Scientist: An arginine stands among isoleucines and histidines on the helical side of this site, in a helix-turn-helix transcriptional regulator from a Thermoplasmata archaeon.

The target is: MPASKPTPPTEVPEPVPSVDSASLGERIASELELLARNVDVLQRLSGKSPIGIIRLSEALNLPIHKVRYSLHLLEREGVVQPSADGAVVTDQTVQYWEALHTSLDRMTTLIQQLKEQTDKQRALGANRKGY

The starting design, a 72-residue minibinder, is: SKRKEIMVELARFGIEGNLPEEENTEFDKIKEALSDGKITAQEAIDKVEEMIKRGDSPELREILKILKKLKE

Predicted complex (target, then binder):
Amino acid sequence: MPASKPTPPTEVPEPVPSVDSASLGERIASELELLARNVDVLQRLSGKSPIGIIRLSEALNLPIHKVRYSLHLLEREGVVQPSADGAVVTDQTVQYWEALHTSLDRMTTLIQQLKEQTDKQRALGANRKGY
Amino acid sequence: SKRKEIMVELARFGIEGNLPEEENTEFDKIKEALSDGKITAQEAIDKVEEMIKRGDSPELREILKILKKLKE
């Protein structure tokens, strides 16, 4: 997004370049934390269900609103559904775990590649400064 | 059964979370108490009517409509 250089009446918020430039990696990390919470919720439901949002929040020691959001996402994935006595898992969990395992393998490979590329560039920058 | 279907509707509404979070949490408590048999359908209705008095919304009125099915 181009910064609006004139400070006219139409306002351009002052830029926060570090937030914009660094935020993709942080957003991805936050999505992985969300994924980790979804896995915790789904795993607990697989061991004990049906269970309601309040009890699930207590069992996982997570804020209620985070549990609700994770349940919402899991329902949209088809692996959780409401029941008269709380949330339950569906038979699609088998496919969900298999697909997630495959996705995590791909993520692990890419993360390792990105770290190697980043370390090479950091090393190049350190050498340039040292001369 | 009708009761089971009604309770499923309430559970779905809770997961979707279309209320302000404080109201979502109060509804969660009402639904779980109702599901556990700790309150009656009329007691759940009364609690939601009190929520409406504090701040009416289409979402709360939909919950009330669903709860009233339990007494039909």

Colleague: That arginine is the target's R68, and binder helices 1 and 2 face the site. Every structure and outcome here is computed, with a prediction rather than an assay deciding each verdict.

Scientist: Call the best design so far the incumbent. How does the candidate with binder mutation D36S bind compared with it?

Colleague: It is predicted to bind far more weakly. D36, on binder helix 2, forms a salt bridge with target R55, and with serine the binder cannot be placed reliably. A short, neutral side chain probably cannot replace that charge pairing.

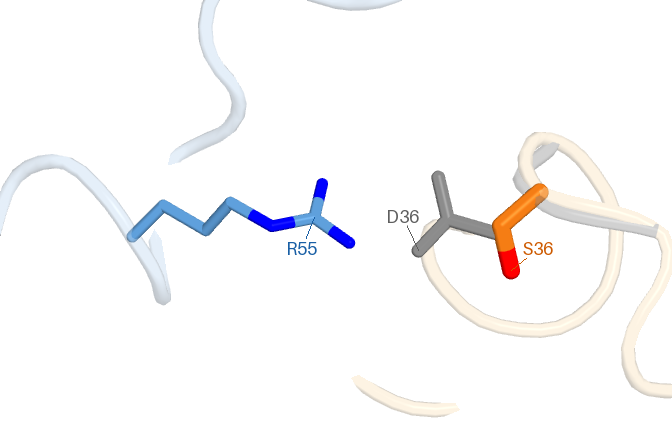
D36S near target R55, overlaid on the earlier pose, with the old side chain gray, the new one orange and target residues blue. Each close-up shows one of several predicted models, with close polar atoms joined by dashes; some don't hold up in repeat predictions, and the text doesn't count them.

Scientist: Can I order E32D without worrying about losing binding?

Colleague: Yes, binding is predicted to improve, making this the incumbent. On helix 2, the glutamate lies against target G52 and I54 and hydrogen-bonds to the backbone of I53 and I54. The shorter aspartate only grazes I54, and binder D28 loses touch with I53. These contacts don't explain the gain.

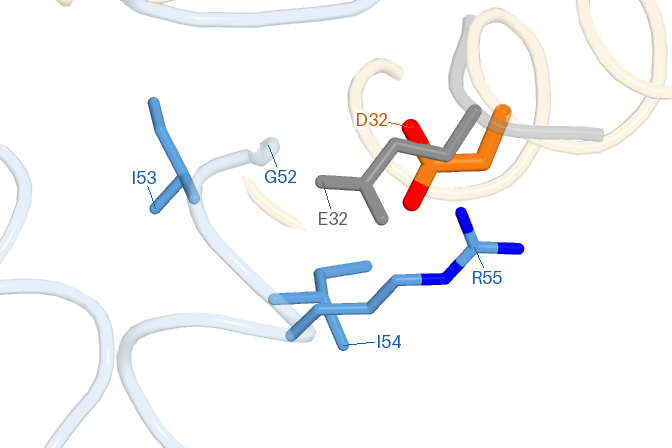
E32D beside target G52, I53, I54 and R55.

Scientist: What is the expected outcome of D28Q?

Colleague: Likely much impaired. D28, on helix 2, rests against target I54 and forms a salt bridge with R68. The glutamine candidate has no dependable placement, plausibly because an amide lacks the charge that complements arginine.

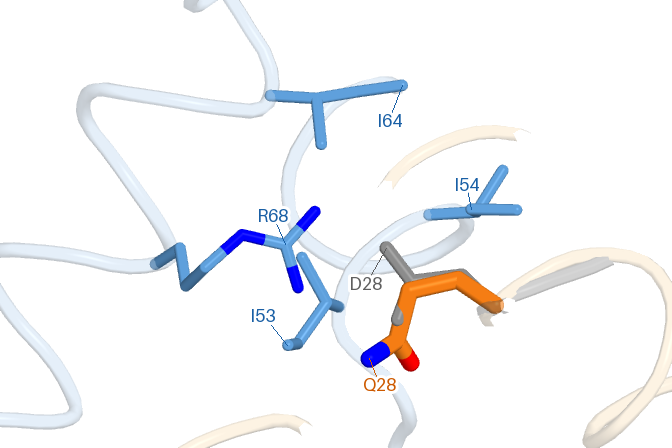
D28Q overlaid on the earlier pose, with target I53, I54, I64 and R68.

Scientist: Does V8T+T25D give better affinity than the incumbent has?

Colleague: No, far poorer predicted affinity. V8, on helix 1, nestles against target P82, S83 and A84, while T25, on helix 2, only brushes I54, I64 and R68. The candidate's position is uncertain. A hydroxyl may suit valine's spot poorly, but this pair doesn't separate the mutations.

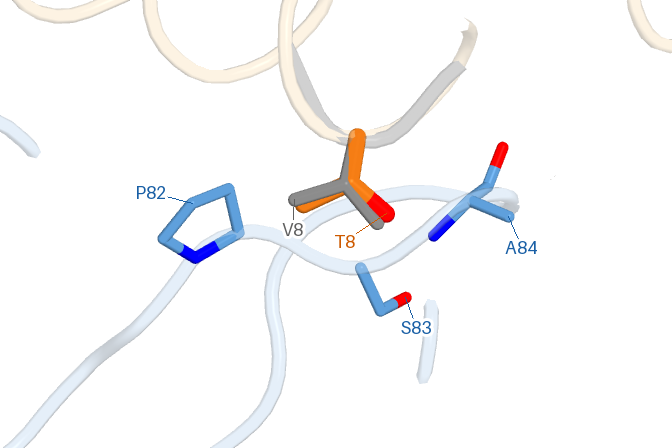
V8T overlaid on the earlier pose, with target P82, S83 and A84.

Scientist: Tighter or looser after K29P?

Colleague: Much looser, by prediction. Binder K29 leans on target I54, and no trustworthy complex emerges with proline. Lacking a backbone amide hydrogen, proline may disrupt helix 2.

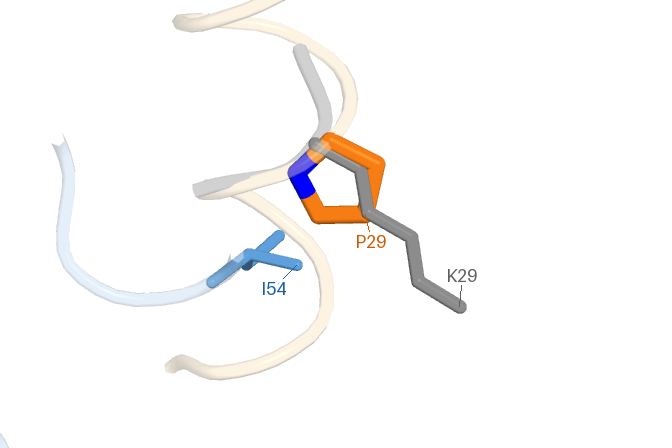
K29P overlaid on the earlier pose, with target I54.

Scientist: Describe how the I15Q candidate binds.

Colleague: Far more weakly than the incumbent, as modelled. I15, on helix 1, sits against target L71, H72, E75 and P82. Glutamine leaves the binding arrangement unresolved, perhaps because this partly greasy patch needs more nonpolar surface.

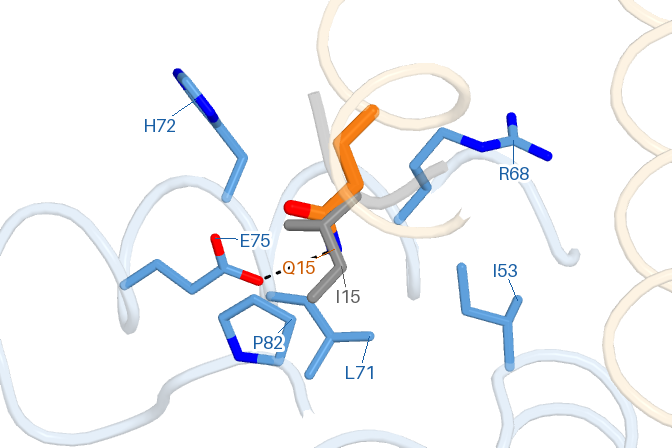
I15Q among target I53, R68, L71, H72, E75 and P82.

Scientist: Could I order A11F+K31W and keep binding?

Colleague: Yes, binding is expected to improve, and both mutations join the incumbent. On helix 1, A11 scarcely reaches target P82 and S83, whereas phenylalanine spans G52, I53, P82, G86 and A87. On helix 2, K31 has no lasting contact, whereas tryptophan covers target A84, D85 and G86.

Elsewhere, binder T25 gains a hydrogen bond to R68 and D28 regains I53, while binder G14 loses its backbone bond to R68 and I15 leaves P82. The rings plausibly fill space over the target's small residues, though neither can take sole credit.

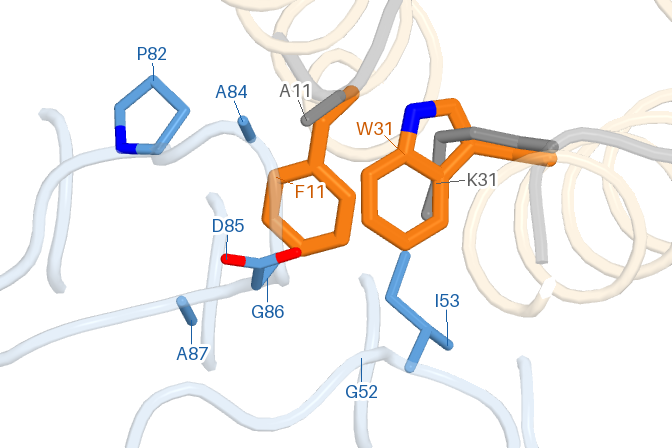
A11F+K31W with target G52, I53, P82 and A84 through A87.

Scientist: What do the predictions report for T25D alone?

Colleague: Likely improved binding, so it is carried forward. Threonine's hydrogen bond to target R68 becomes a salt bridge, and the aspartate also meets I64. Either could contribute. This casts suspicion on V8T in the earlier pair, although the surrounding design has changed.

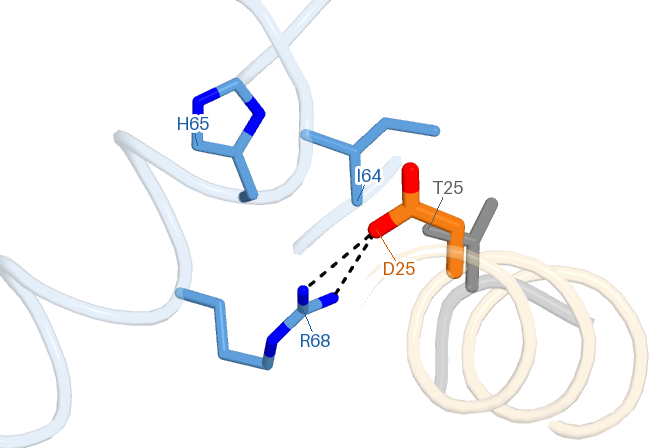
T25D beside target I64, H65 and R68.

Scientist: Does M7F+F11L give better affinity?

Colleague: No, computed affinity is far poorer. Position 7, on helix 1, contacts target A84 with either side chain. Leucine at 11 keeps target I53, P82 and G86 but gives up G52 and A87, and binder V8 loses A84. Leucine may underfill the space, or the new ring at 7 may crowd its neighbors.

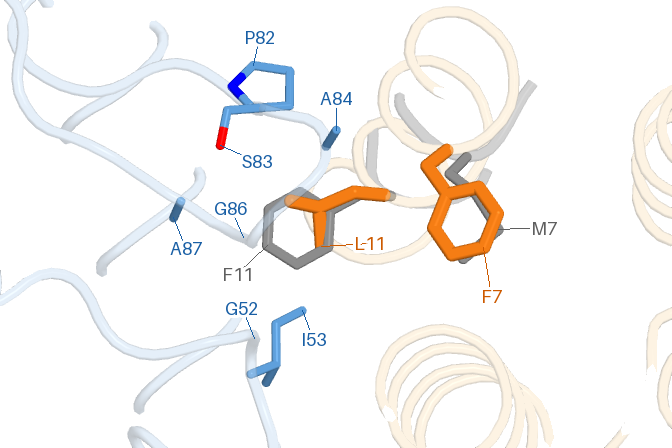
M7F+F11L with target G52, I53, P82, A84, G86 and A87.

Scientist: Is binding tighter or looser with D28F?

Colleague: Looser, in the prediction. The ring keeps target I53 and lies along R68, but cannot form the salt bridge. Binder V8, F11 and N24 lose target A84, G52 and R68 respectively. New hydrogen bonds, from binder I15's backbone to R68 and from S35 to A84's backbone, apparently don't compensate.

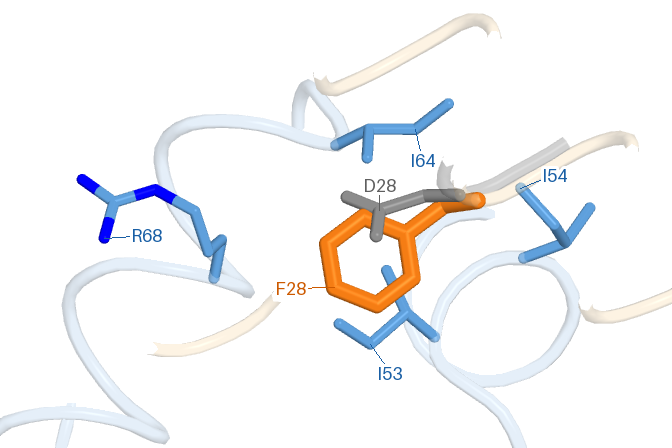
D28F among target I53, I54, I64 and R68.

Scientist: How does E21A+D28W compare with the incumbent?

Colleague: It is predicted to bind far more weakly. E21, on helix 2, touches and hydrogen-bonds to target H65, which alanine no longer holds. Tryptophan meets target I53 and I64, but the bridges to R68 from binder positions 28 and 25 vanish, with backbone bonds from I15 and G17 appearing instead. Binder E16 nears the like-charged target E75, while F11 loses G52 and K29 loses I54. The missing bridges are a plausible cause, though the mutations aren't separated.

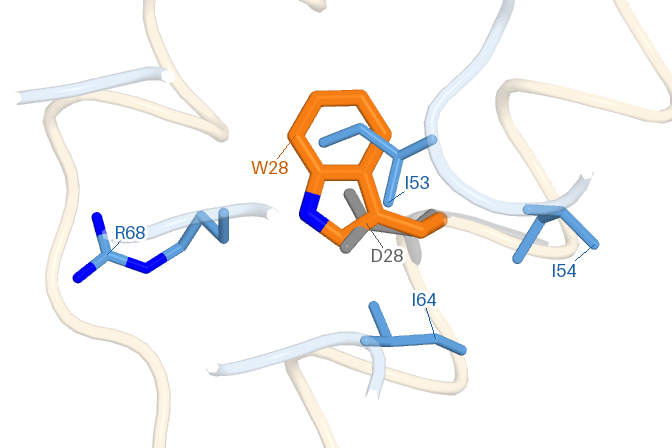
D28W with target I53, I54, I64 and R68, the old binder overlaid on the new pose.

Scientist: Can I order F11D+R12F without losing binding?

Colleague: No, expect a steep drop. The pair removes the ring lying between target I53 and P82, along with helix 1's R12, which bridges to target E75 and touches P82. No reliable arrangement is found, and either loss might be responsible.

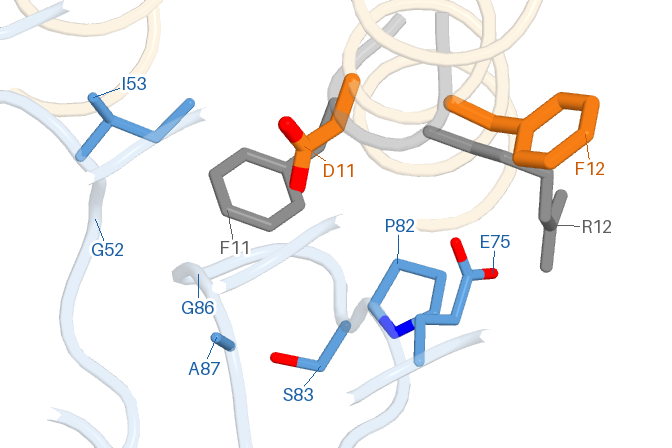
F11D+R12F overlaid on the earlier pose, with target G52, I53, E75, P82, G86 and A87.

Scientist: Report the expected outcome of F11D by itself.

Colleague: Likely severely impaired. Phenylalanine's broad contact gives way to an unresolved complex even with binder R12 intact. Burying a small, charged group against target I53 and P82 is probably costly. R12F's own effect remains unknown.

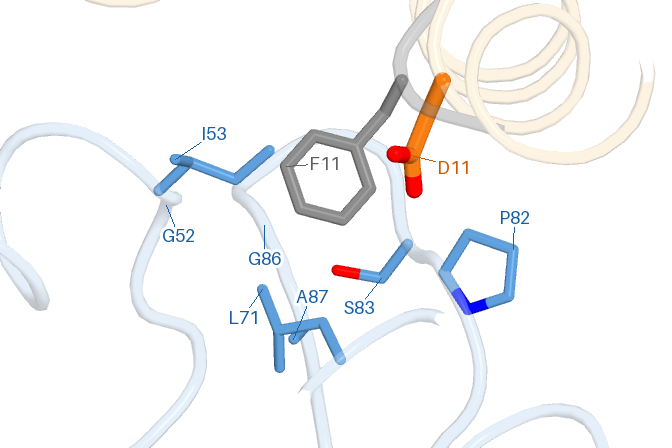
F11D overlaid on the earlier pose, with target G52, I53, L71, P82, G86 and A87.

Scientist: Is affinity better with K4R+I15Y?

Colleague: No, predicted affinity is about equal, so the incumbent stays. On helix 1, arginine keeps lysine's contact with target A84 and adds a salt bridge to D85. Binder I15 touches target I53, L71 and E75, with a backbone bond to H72. Tyrosine lies against R68, L71, H72 and E75 and hydrogen-bonds to E75, while binder D28 picks up I54. Added contacts evidently need not bring a net gain.

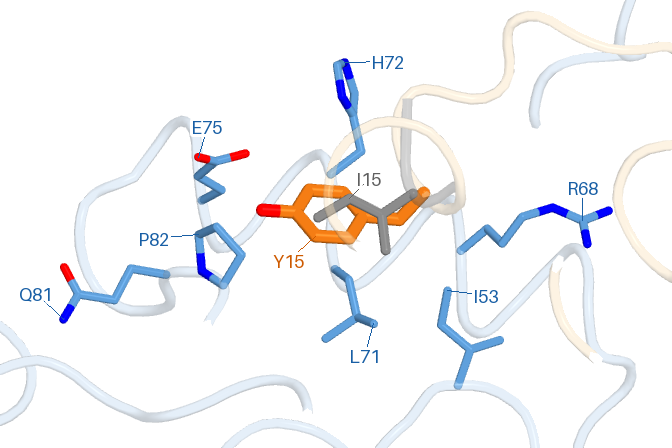
I15Y with target I53, R68, L71, H72 and E75, the old binder overlaid on the new pose.

Scientist: Tighter or looser after D25N?

Colleague: Neither, really, as computed, and D25 stays. Asparagine keeps target I64 and trades the R68 salt bridge for a hydrogen bond, while binder D28 gains I54. That suggests shape and hydrogen bonding matter more than charge at 25.

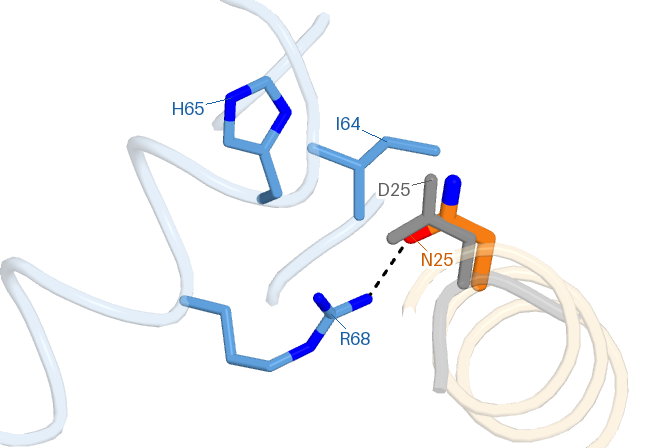
D25N beside target I64, H65 and R68.

Scientist: Describe how D28Q+K29I binds relative to the incumbent.

Colleague: Far more weakly, the prediction says. Isoleucine preserves lysine's contact with target I54, and glutamine keeps I53 but loses the R68 bridge. Binder F11 slips off G52, while S35 gains a bond to A84's backbone. K29I isn't isolated, but the result fits the earlier D28Q candidate and a need for charge at 28.

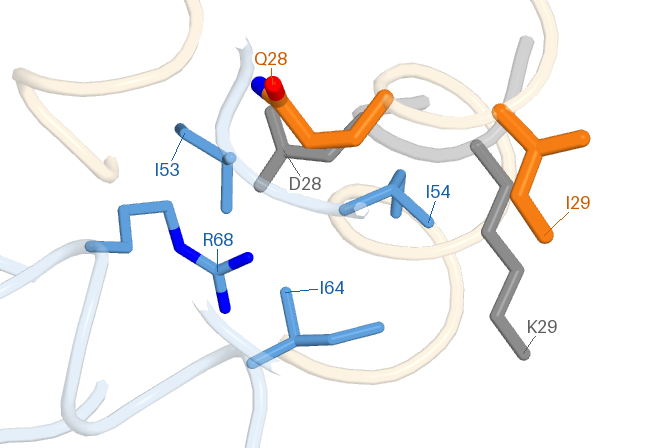
D28Q+K29I with target I53, I54, I64 and R68.

Scientist: Can I order E21K without sacrificing binding?

Colleague: Yes, binding is expected to hold steady, though the incumbent is unchanged. Lysine loses the hydrogen bond to target H65 but still rests against it, so neither that bond nor the negative charge seems essential.

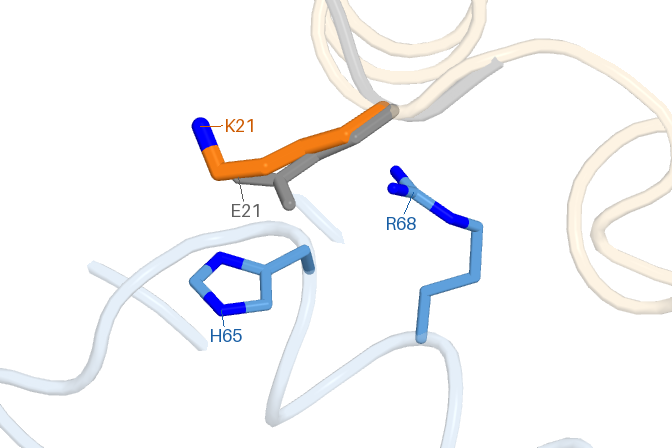
E21K beside target H65 and R68.

Scientist: What is the expected outcome of S35I?

Colleague: Likely comparable, and it isn't kept. On helix 2, serine and isoleucine alike only skim target A84 and D85, which may explain the tolerance. Binder W31 loses A84 without evident cost.

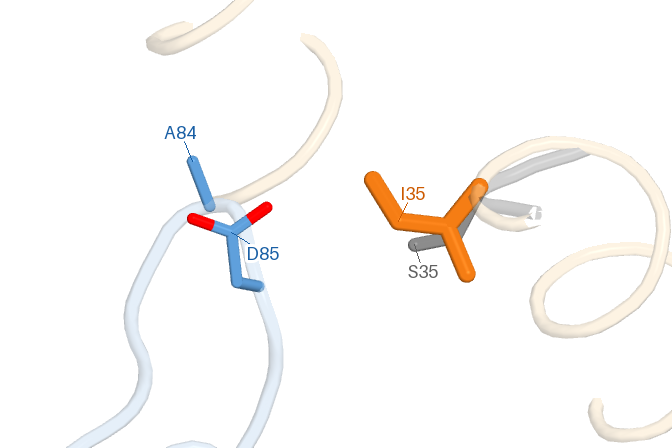
S35I with target A84 and D85, the old binder overlaid on the new pose.

Scientist: Which design is best overall?

Colleague: The one carrying A11F+T25D+K31W+E32D, predicted to bind far better than the start, with a confidently modelled interface.

Its sequence is: SKRKEIMVELFRFGIEGNLPEEENDEFDKIWDALSDGKITAQEAIDKVEEMIKRGDSPELREILKILKKLKE

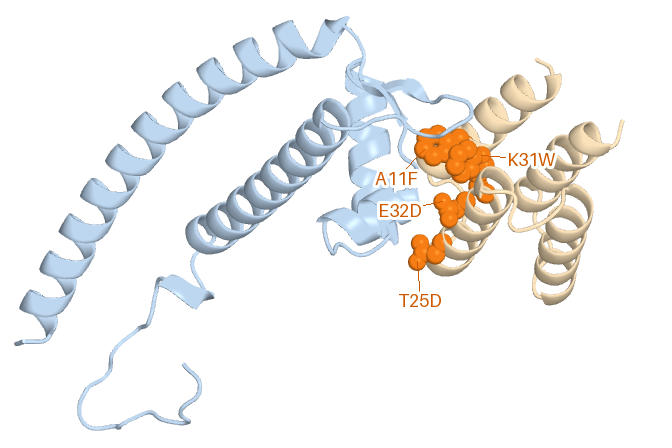
The whole final complex, with the target pale blue, the binder pale orange and side chains that differ from the start as orange spheres.

Scientist: So what does this target want from a binder?

Colleague: The predictions favor aspartates at binder positions 28 and 36, facing target R68 and R55, with aspartate or asparagine at 25 beside I64 and R68. They prefer aspartate to glutamate at 32, next to target I54. They also favor phenylalanine at 11, between target I53 and P82, together with tryptophan at 31 over the loop around D85. Position 15 seems to need nonpolar bulk against target L71, and keeping binder V8 and R12 is prudent, though that evidence comes from paired mutations.

Positions 21 and 35 look more forgiving. The changes to avoid, by these predictions, are removing the charge at 28 or 36, or placing aspartate at 11, glutamine at 15 or proline at 29 within helix 2.